A minibinder against a MarR family transcriptional regulator

The surface covered by the binder consisted of one face of a helix, the loop leading into it, and a neighbouring stretch where another helix gave way to a loop and a strand. It belonged to a MarR family DNA-binding transcriptional regulator from the Terrabacteria group, and it mixed nonpolar, polar and charged side chains. All structures, and all gains, losses and ties in binding, were computed rather than measured.

Target sequence: MINESQVKPYVRIMDQQASLYEYFARQYGLQNKSLQLLLWVANYPQSHGSYVTQKFLAERTYSSKQVVNATIKNWRDKGYVELLENPADKRHKLIRLTETGQVYADKIIQPLNQIEQAAIGVLSSEEQETLLGLTSKYNQALKEEMEKL

Starting binder, 63 residues: GLTREEREQLLFAIMSKLDAGIRGLRREAERNGDSPEIQRRIAILQAQFNPAKAELMRVIAEN

In silico complex, binder last:
């Protein structure tokens, strides 16, 4: 008789995946959370036509404002990001990569994109659609259950 | 000699300084009006920035 629960095997797989991203981030001197923040800062304007705020980052990565602020401050001190006035909300500045920051981000994100493209390429188009749909459905349910805390 | 990582860090630092100078001049033009002198100063910094960026791209590609 087949076991009724697949939760533990699934969670083990997700833990391995998270560990792989942590391993990647360490090769570039980043904590995994900093990698997540970099991806949002670099990619969101390209796909949505607007910059992000620290509040947006904290919400999307489930991070404290203190963690996000420390990361953004570090990048600003290095000259990789600048803060812009936000006409829609004076309390939260917009975060924009400088030209130098874009080079820094590209150095990290381009290899990551190549790795992810190669990895997803082992799946057929149909398998990719199924993976996206099933993962999205599960993650939404997980989010709803965890938010009951 | 400098290691590859040290060369990268130096080039990022140089670019950050030039980038900050260019952005400062652009903000000055936005606040107080542009001028041929502001544009000349930007062009001088850009002429230093572009080769530094090109060299950084070469150093990154050496991996």
């Amino acid at each position: 008789m087949i076991n009724e629960s697949q939760v533990k095997p699934y969670v083990r797989i997700m833990d391995q995946q998270a560990s792989l991203y942590e391993y990647f981030a360490r090769q570039y001197g980043l904590q995994n959370k900093s990698l997540q923040l970099l991806l949002w800062v670099a990619n969101y304007p390209q796909s949505h036509g607007s910059y992000v705020t620290q509040k947006f980052l904290a919400e999307r990565t489930y991070s404290s404002k203190q963690v996000v602020n420390a990361t953004i401050k570090n990048w600003r001190d290095k000259g990789y990001v600048e803060l812009l006035e936000n006409p829609a909300d004076k309390r939260h500045k917009l975060i924009r990569l400088t030209e130098t920051g874009q080079v820094y981000a590209d150095k990290i994100i381009q290899p990551l994109n190549q790795i992810e493209q190669a990895a997803i390429g082992v799946l057929s188009s149909e398998e990719q659609e199924t993976l996206l749909g099933l993962t999205s459905k599960y993650n939404q349910a997980l989010k709803e259950e965890m938010e009951k805390l | 000699g400098l290691t590859r990582e040290e060369r990268e860090q130096l080039l990022f630092a140089i670019m950050s300084k030039l980038d900050a100078g260019i952005r400062g001049l652009r903000r000055e033009a936005e606040r107080n009006g542009d001028s041929p002198e502001i544009q000349r100063r930007i062009a001088i910094l850009q002429a230093q920035f572009n080769p530094a960026k090109a060299e950084l791209m070469r150093v990154i590609a050496e991996n």

Each mutant was made from the best design so far, called the parent sequence, and compared with it. Residues belong to the binder unless marked as the target's.

The first mutant combined R23→Y and L56→K. On helix 1, R23 had formed a salt bridge with target E82 and rested against target T98, while L56 on helix 2 had covered target V103. With these substitutions, the binder was predicted to hold the target far less firmly. No reliable binding pose emerged. Losing the charge pair or placing a charge against valine could each have been responsible.

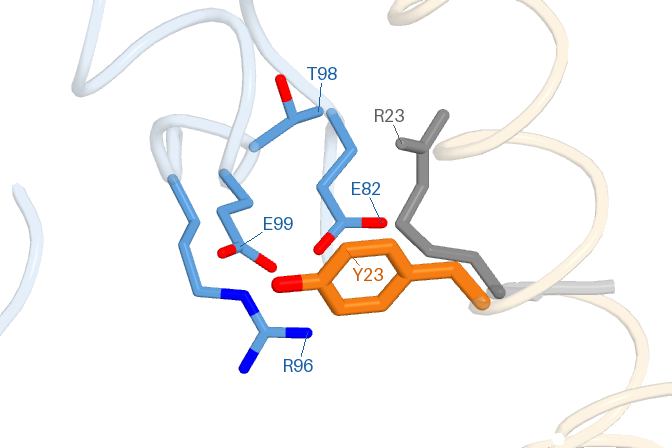
R23→Y laid onto the parent's pose, with the old side chain gray, the new one orange and target E82, R96, T98 and E99 blue. In every panel, a dashed line is a polar contact in that particular model; the text follows the consensus of the predictions, so the two can differ.

M15→L and I60→Q came next. M15 on helix 1 had lain against target T100 and V103, with a backbone hydrogen bond to the threonine, and I60 on helix 2 had leaned on target K107. Set against the parent sequence, this mutant bound far more weakly in the prediction. Its placement was uncertain, perhaps because nonpolar packing had been disturbed at one or both sites.

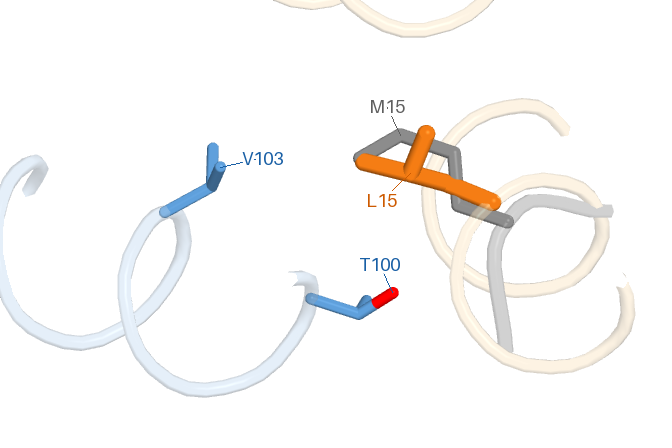
M15→L overlaid on the parent's pose beside target T100 and V103.

R27→F was paired with K53→L. R27 on helix 1 had only grazed target E82, whereas K53 on helix 2 had made a salt bridge with target E99 and touched target V103. Computed binding strength seemed far lower than for the parent sequence. The complex could not be modelled with confidence. Removing two positive charges near target glutamates was a plausible cause.

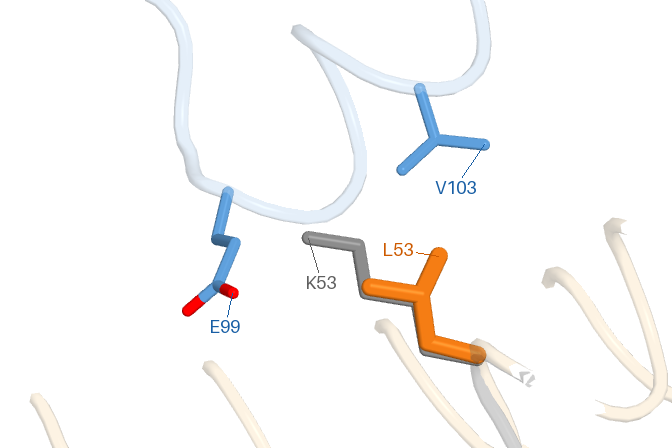
K53→L on the parent's pose, with target E99 and V103.

Q9→E changed a helix 1 residue that had no lasting contact with the target. The substitution rendered the binder more potent in predicted binding, and this mutant became the parent sequence. E9 made no steady contact either, although D19 on the same helix gained a hydrogen bond to target T98. The benefit was presumably indirect.

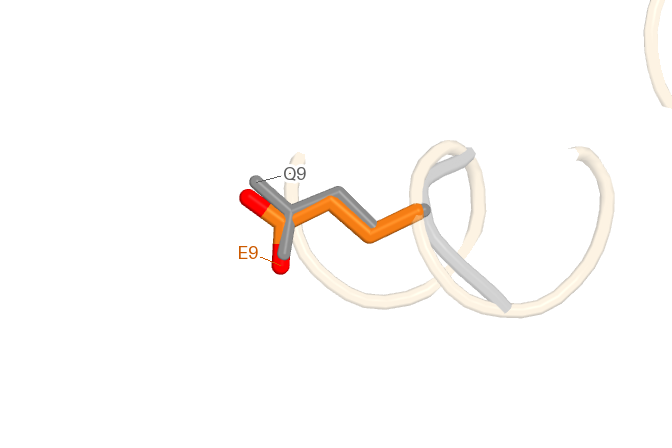
Q9→E, with no target residue near enough to draw.

P51→A replaced a helix 2 proline that had not engaged the target. Predicted binding went down sharply, so the proline stayed. A51 did not engage the target either, but the binder took a different pose. Proline can bend a helix, so its removal may have altered the binder's shape, though direct contacts did not explain the loss.

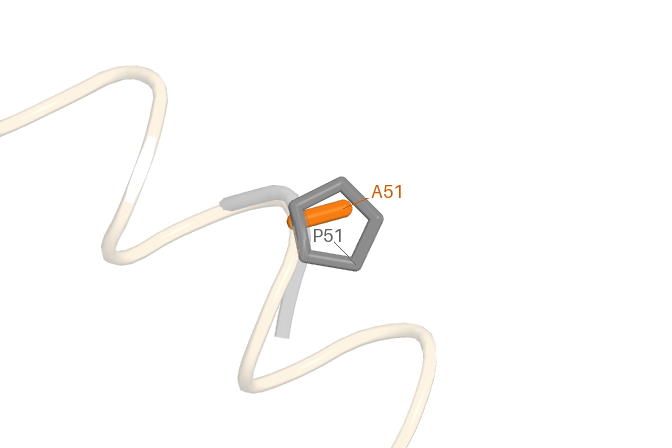
P51→A, with the old binder laid onto the new pose.

R23→K exchanged the arginine that met target E82 and T98 for another positive residue. The computed verdict was strongly affinity-reducing. K23 lay against target E82 without a salt bridge, and D19 lost its hydrogen bond to target T98. Charge alone appeared insufficient, suggesting that arginine's reach and broad hydrogen-bonding group mattered.

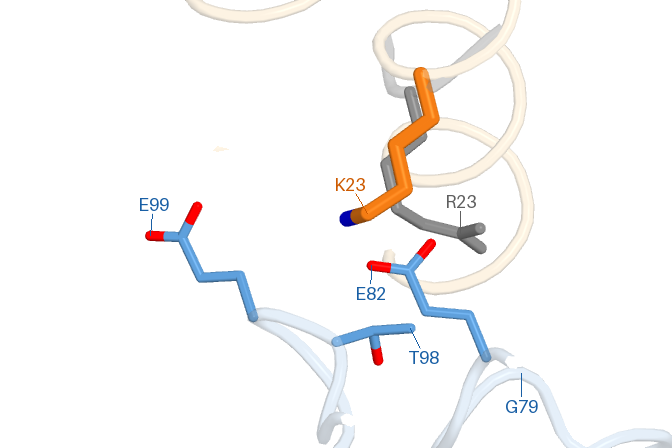
R23→K beside target G79, E82, T98 and E99.

Another mutant joined M15→L to K53→W. The methionine had contacted target T100 and V103, and the lysine target E99 and V103. With both replaced, the binder was expected to grip the target much less firmly. No dependable pose was found. A branched leucine or a bulky, uncharged tryptophan may have fitted poorly, but their effects could not be separated.

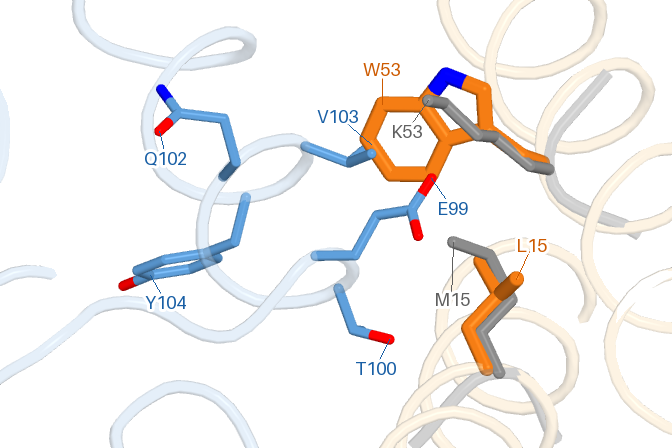
K53→W and M15→L on the parent's pose, near target E99, T100, Q102, V103 and Y104.

I60→Q was then made alone, at the residue that leaned on target K107. Compared with the parent sequence, the mutant was modelled as binding far more weakly. It had no well-defined position on the target. Isoleucine probably suited the hydrocarbon stem of the target lysine better than polar glutamine did, and this substitution might have sufficed to explain the earlier result with M15→L and I60→Q.

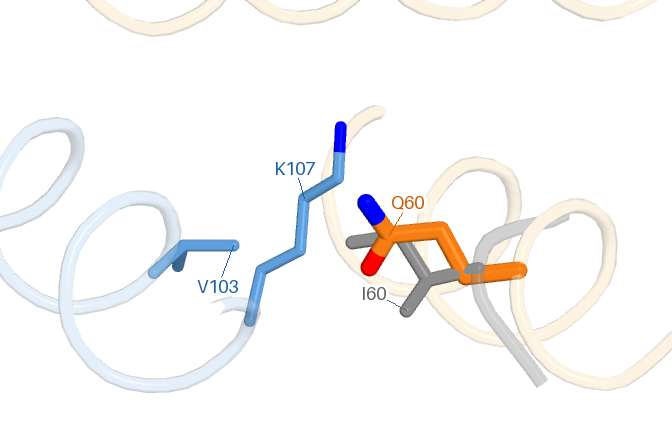
I60→Q overlaid on the parent's pose, with target V103 and K107.

R23→T put a short polar side chain in place of the arginine that reached target E82 and T98. Predicted binding strength appeared lower than the parent's. T23 scarcely reached target E82, while D19 lost its bond to target T98 and sat close to the like charge of target E99. As with lysine, the changes suggested that arginine both supplied a salt bridge and helped to position D19.

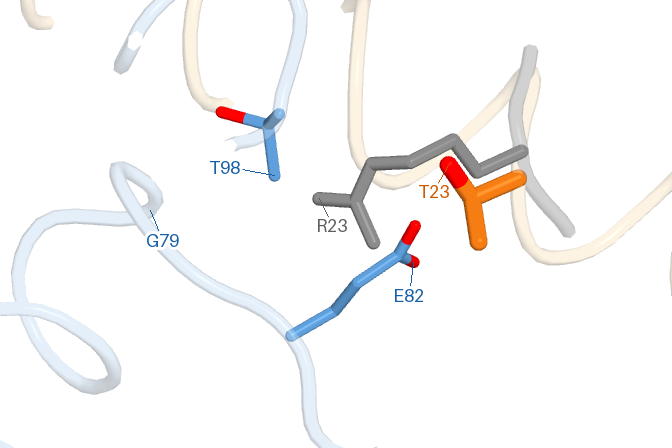
R23→T beside target G79, E82 and T98.

I14→K and S16→A were made together on helix 1. I14 had lacked steady target contact, and S16 had hydrogen-bonded to the backbone of target K78. The pair made the binder more potent in modelled binding and joined E9 in the parent sequence. K14 found no regular partner, and A16 only brushed target K78, G79 and T100. Alanine's preference for helices or lysine's suitability for a surface may have helped, but neither was tested alone.

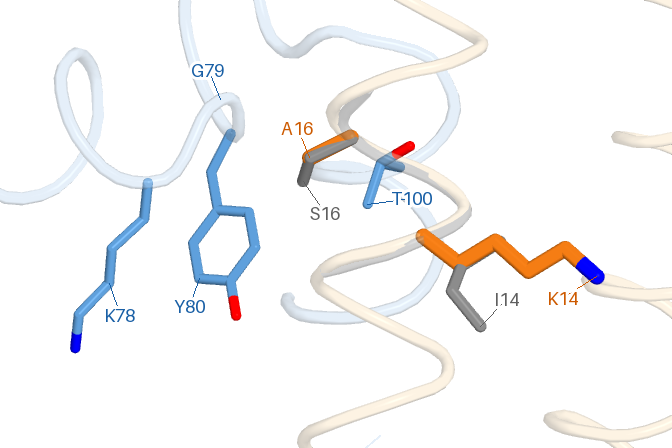
S16→A and I14→K, with target K78, G79, Y80 and T100.

P51→A was tried on this new parent, where the proline still had no steady target contact. Predicted binding stayed about where it was, and the substitution was not kept. A51 remained out of contact. Elsewhere, A16 gained a backbone hydrogen bond to target T100 and D19 pressed against the like-charged target E99, while K53 lost its salt bridge to target E99 and L56 its packing against target V103. These shifts may have offset one another, and the effect of removing the proline apparently depended on the surrounding sequence.

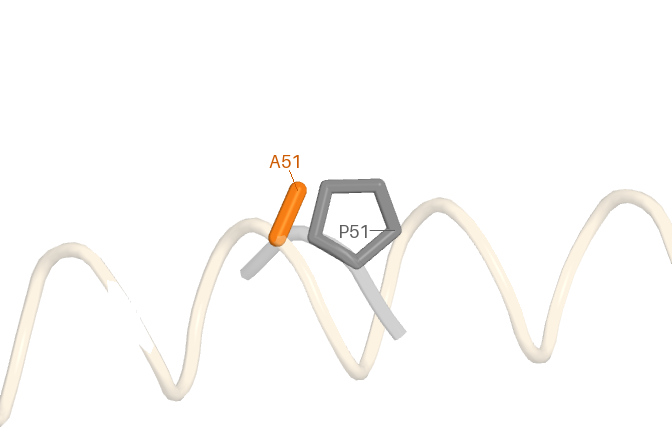
P51→A, with no target residue within drawing range.

L56→M altered the leucine covering target V103. The substitution was classed as roughly affinity-neutral in the prediction, and leucine was retained. M56 touched the valine only lightly, suggesting that this position tolerated a looser nonpolar contact.

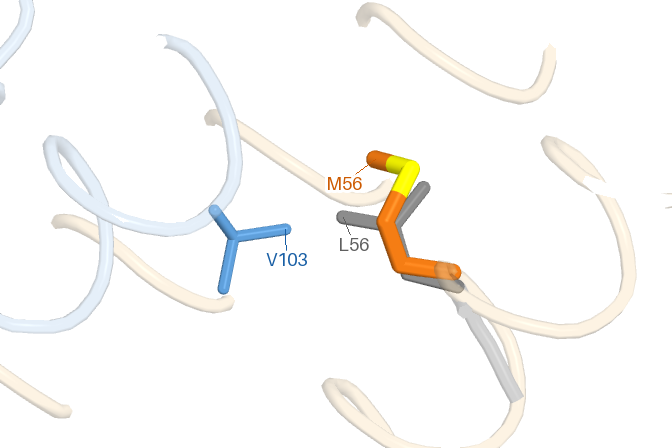
L56→M next to target V103.

D19→T replaced an aspartate that had hydrogen-bonded to target T98 and T100 and to the backbone of target E99 and T100. With threonine there, the binder's predicted hold was far weaker. No trustworthy pose remained. The first turn of a helix exposes backbone NH groups that welcome a carboxylate, and neutral threonine probably could not cap the target helix as aspartate had.

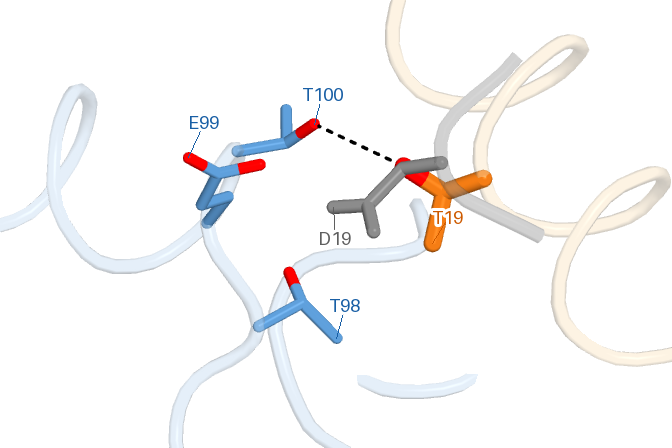
D19→T on the parent's pose, beside target T98, E99 and T100.

E8→R and R27→D reversed two charges on helix 1. E8 had formed a salt bridge with target K107, and R27 had skimmed target E82. Next to the parent sequence, the mutant was computed to bind much more weakly. Its pose was unresolved. Each substitution brought like charges together, so repulsion at either site could have contributed.

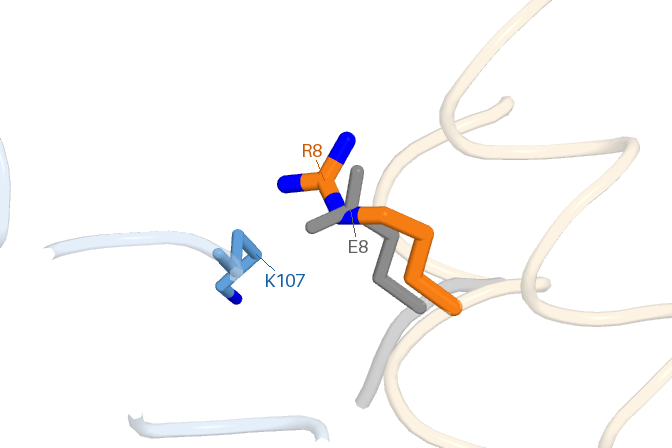
E8→R laid onto the parent's pose near target K107.

F12→V changed the helix 1 residue whose ring had nestled among target Y80, V103, Y104 and K107. Modelled binding strength came out far below the parent's. The binder could not be placed reliably. Valine was probably too small to span this largely nonpolar patch.

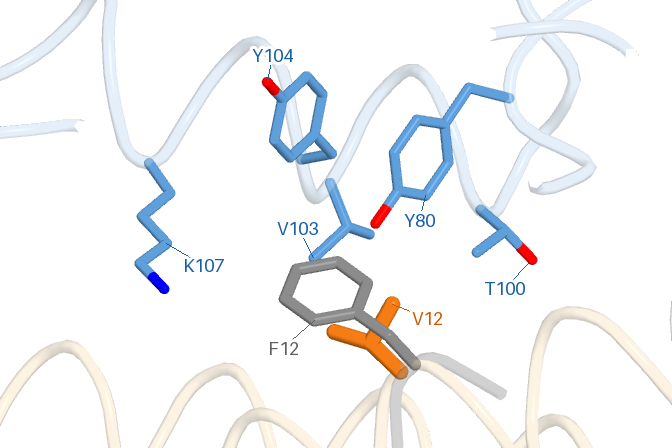
F12→V on the parent's pose, among target Y80, T100, V103, Y104 and K107.

R4→K swapped positive residues early in helix 1, where the arginine had made no sustained target contact. It rendered the binder more potent in computed binding and was carried forward. K4 made no sustained contact either, so the contacts did not explain the gain.

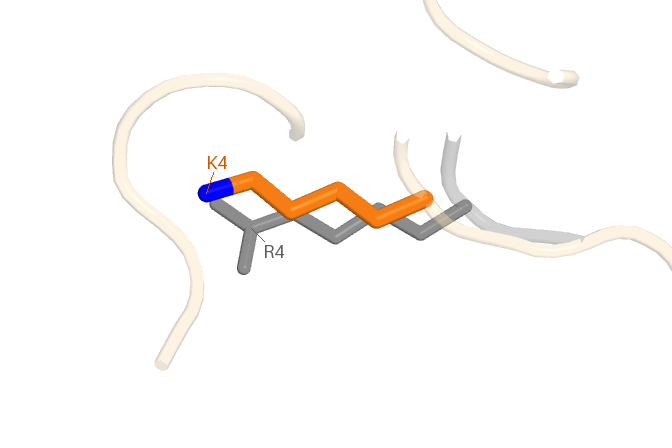
R4→K, with no target residue close enough to show.

The best design overall carried R4→K, Q9→E, I14→K and S16→A. It ranked far above the start in predicted binding, and its interface was modelled with confidence.

Final binder: GLTKEEREELLFAKMAKLDAGIRGLRREAERNGDSPEIQRRIAILQAQFNPAKAELMRVIAEN

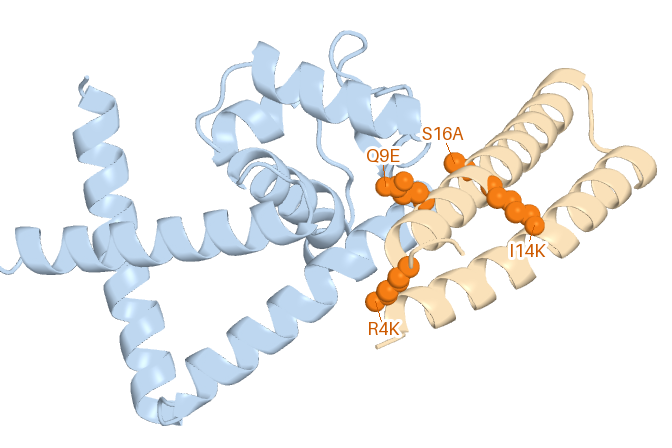
The whole final complex, with the target pale blue, the binder pale orange and the side chains that differ from the start as orange spheres.

The predictions favored a large aromatic residue at binder position 12 against target Y80, V103, Y104 and K107, an aspartate at 19 to cap the helix at target E99 and T100, an arginine at 23 to pair with target E82, and a nonpolar isoleucine at 60 against target K107. Single substitutions supported each of these. The case for E8 opposite target K107, M15 over target T100 and V103, and K53 opposite target E99 rested on their contacts and on double mutants. Position 56 accepted leucine or methionine beside target V103, and F49, which lay against target E99, was never varied.

The predictions disfavored shortening the side chains at 12 and 23, removing the carboxylate at 19 or making 60 polar, and double mutants that removed or reversed complementary charges also fared badly. The favored designs kept the main contacts intact and varied residues at the edge of the interface or away from it.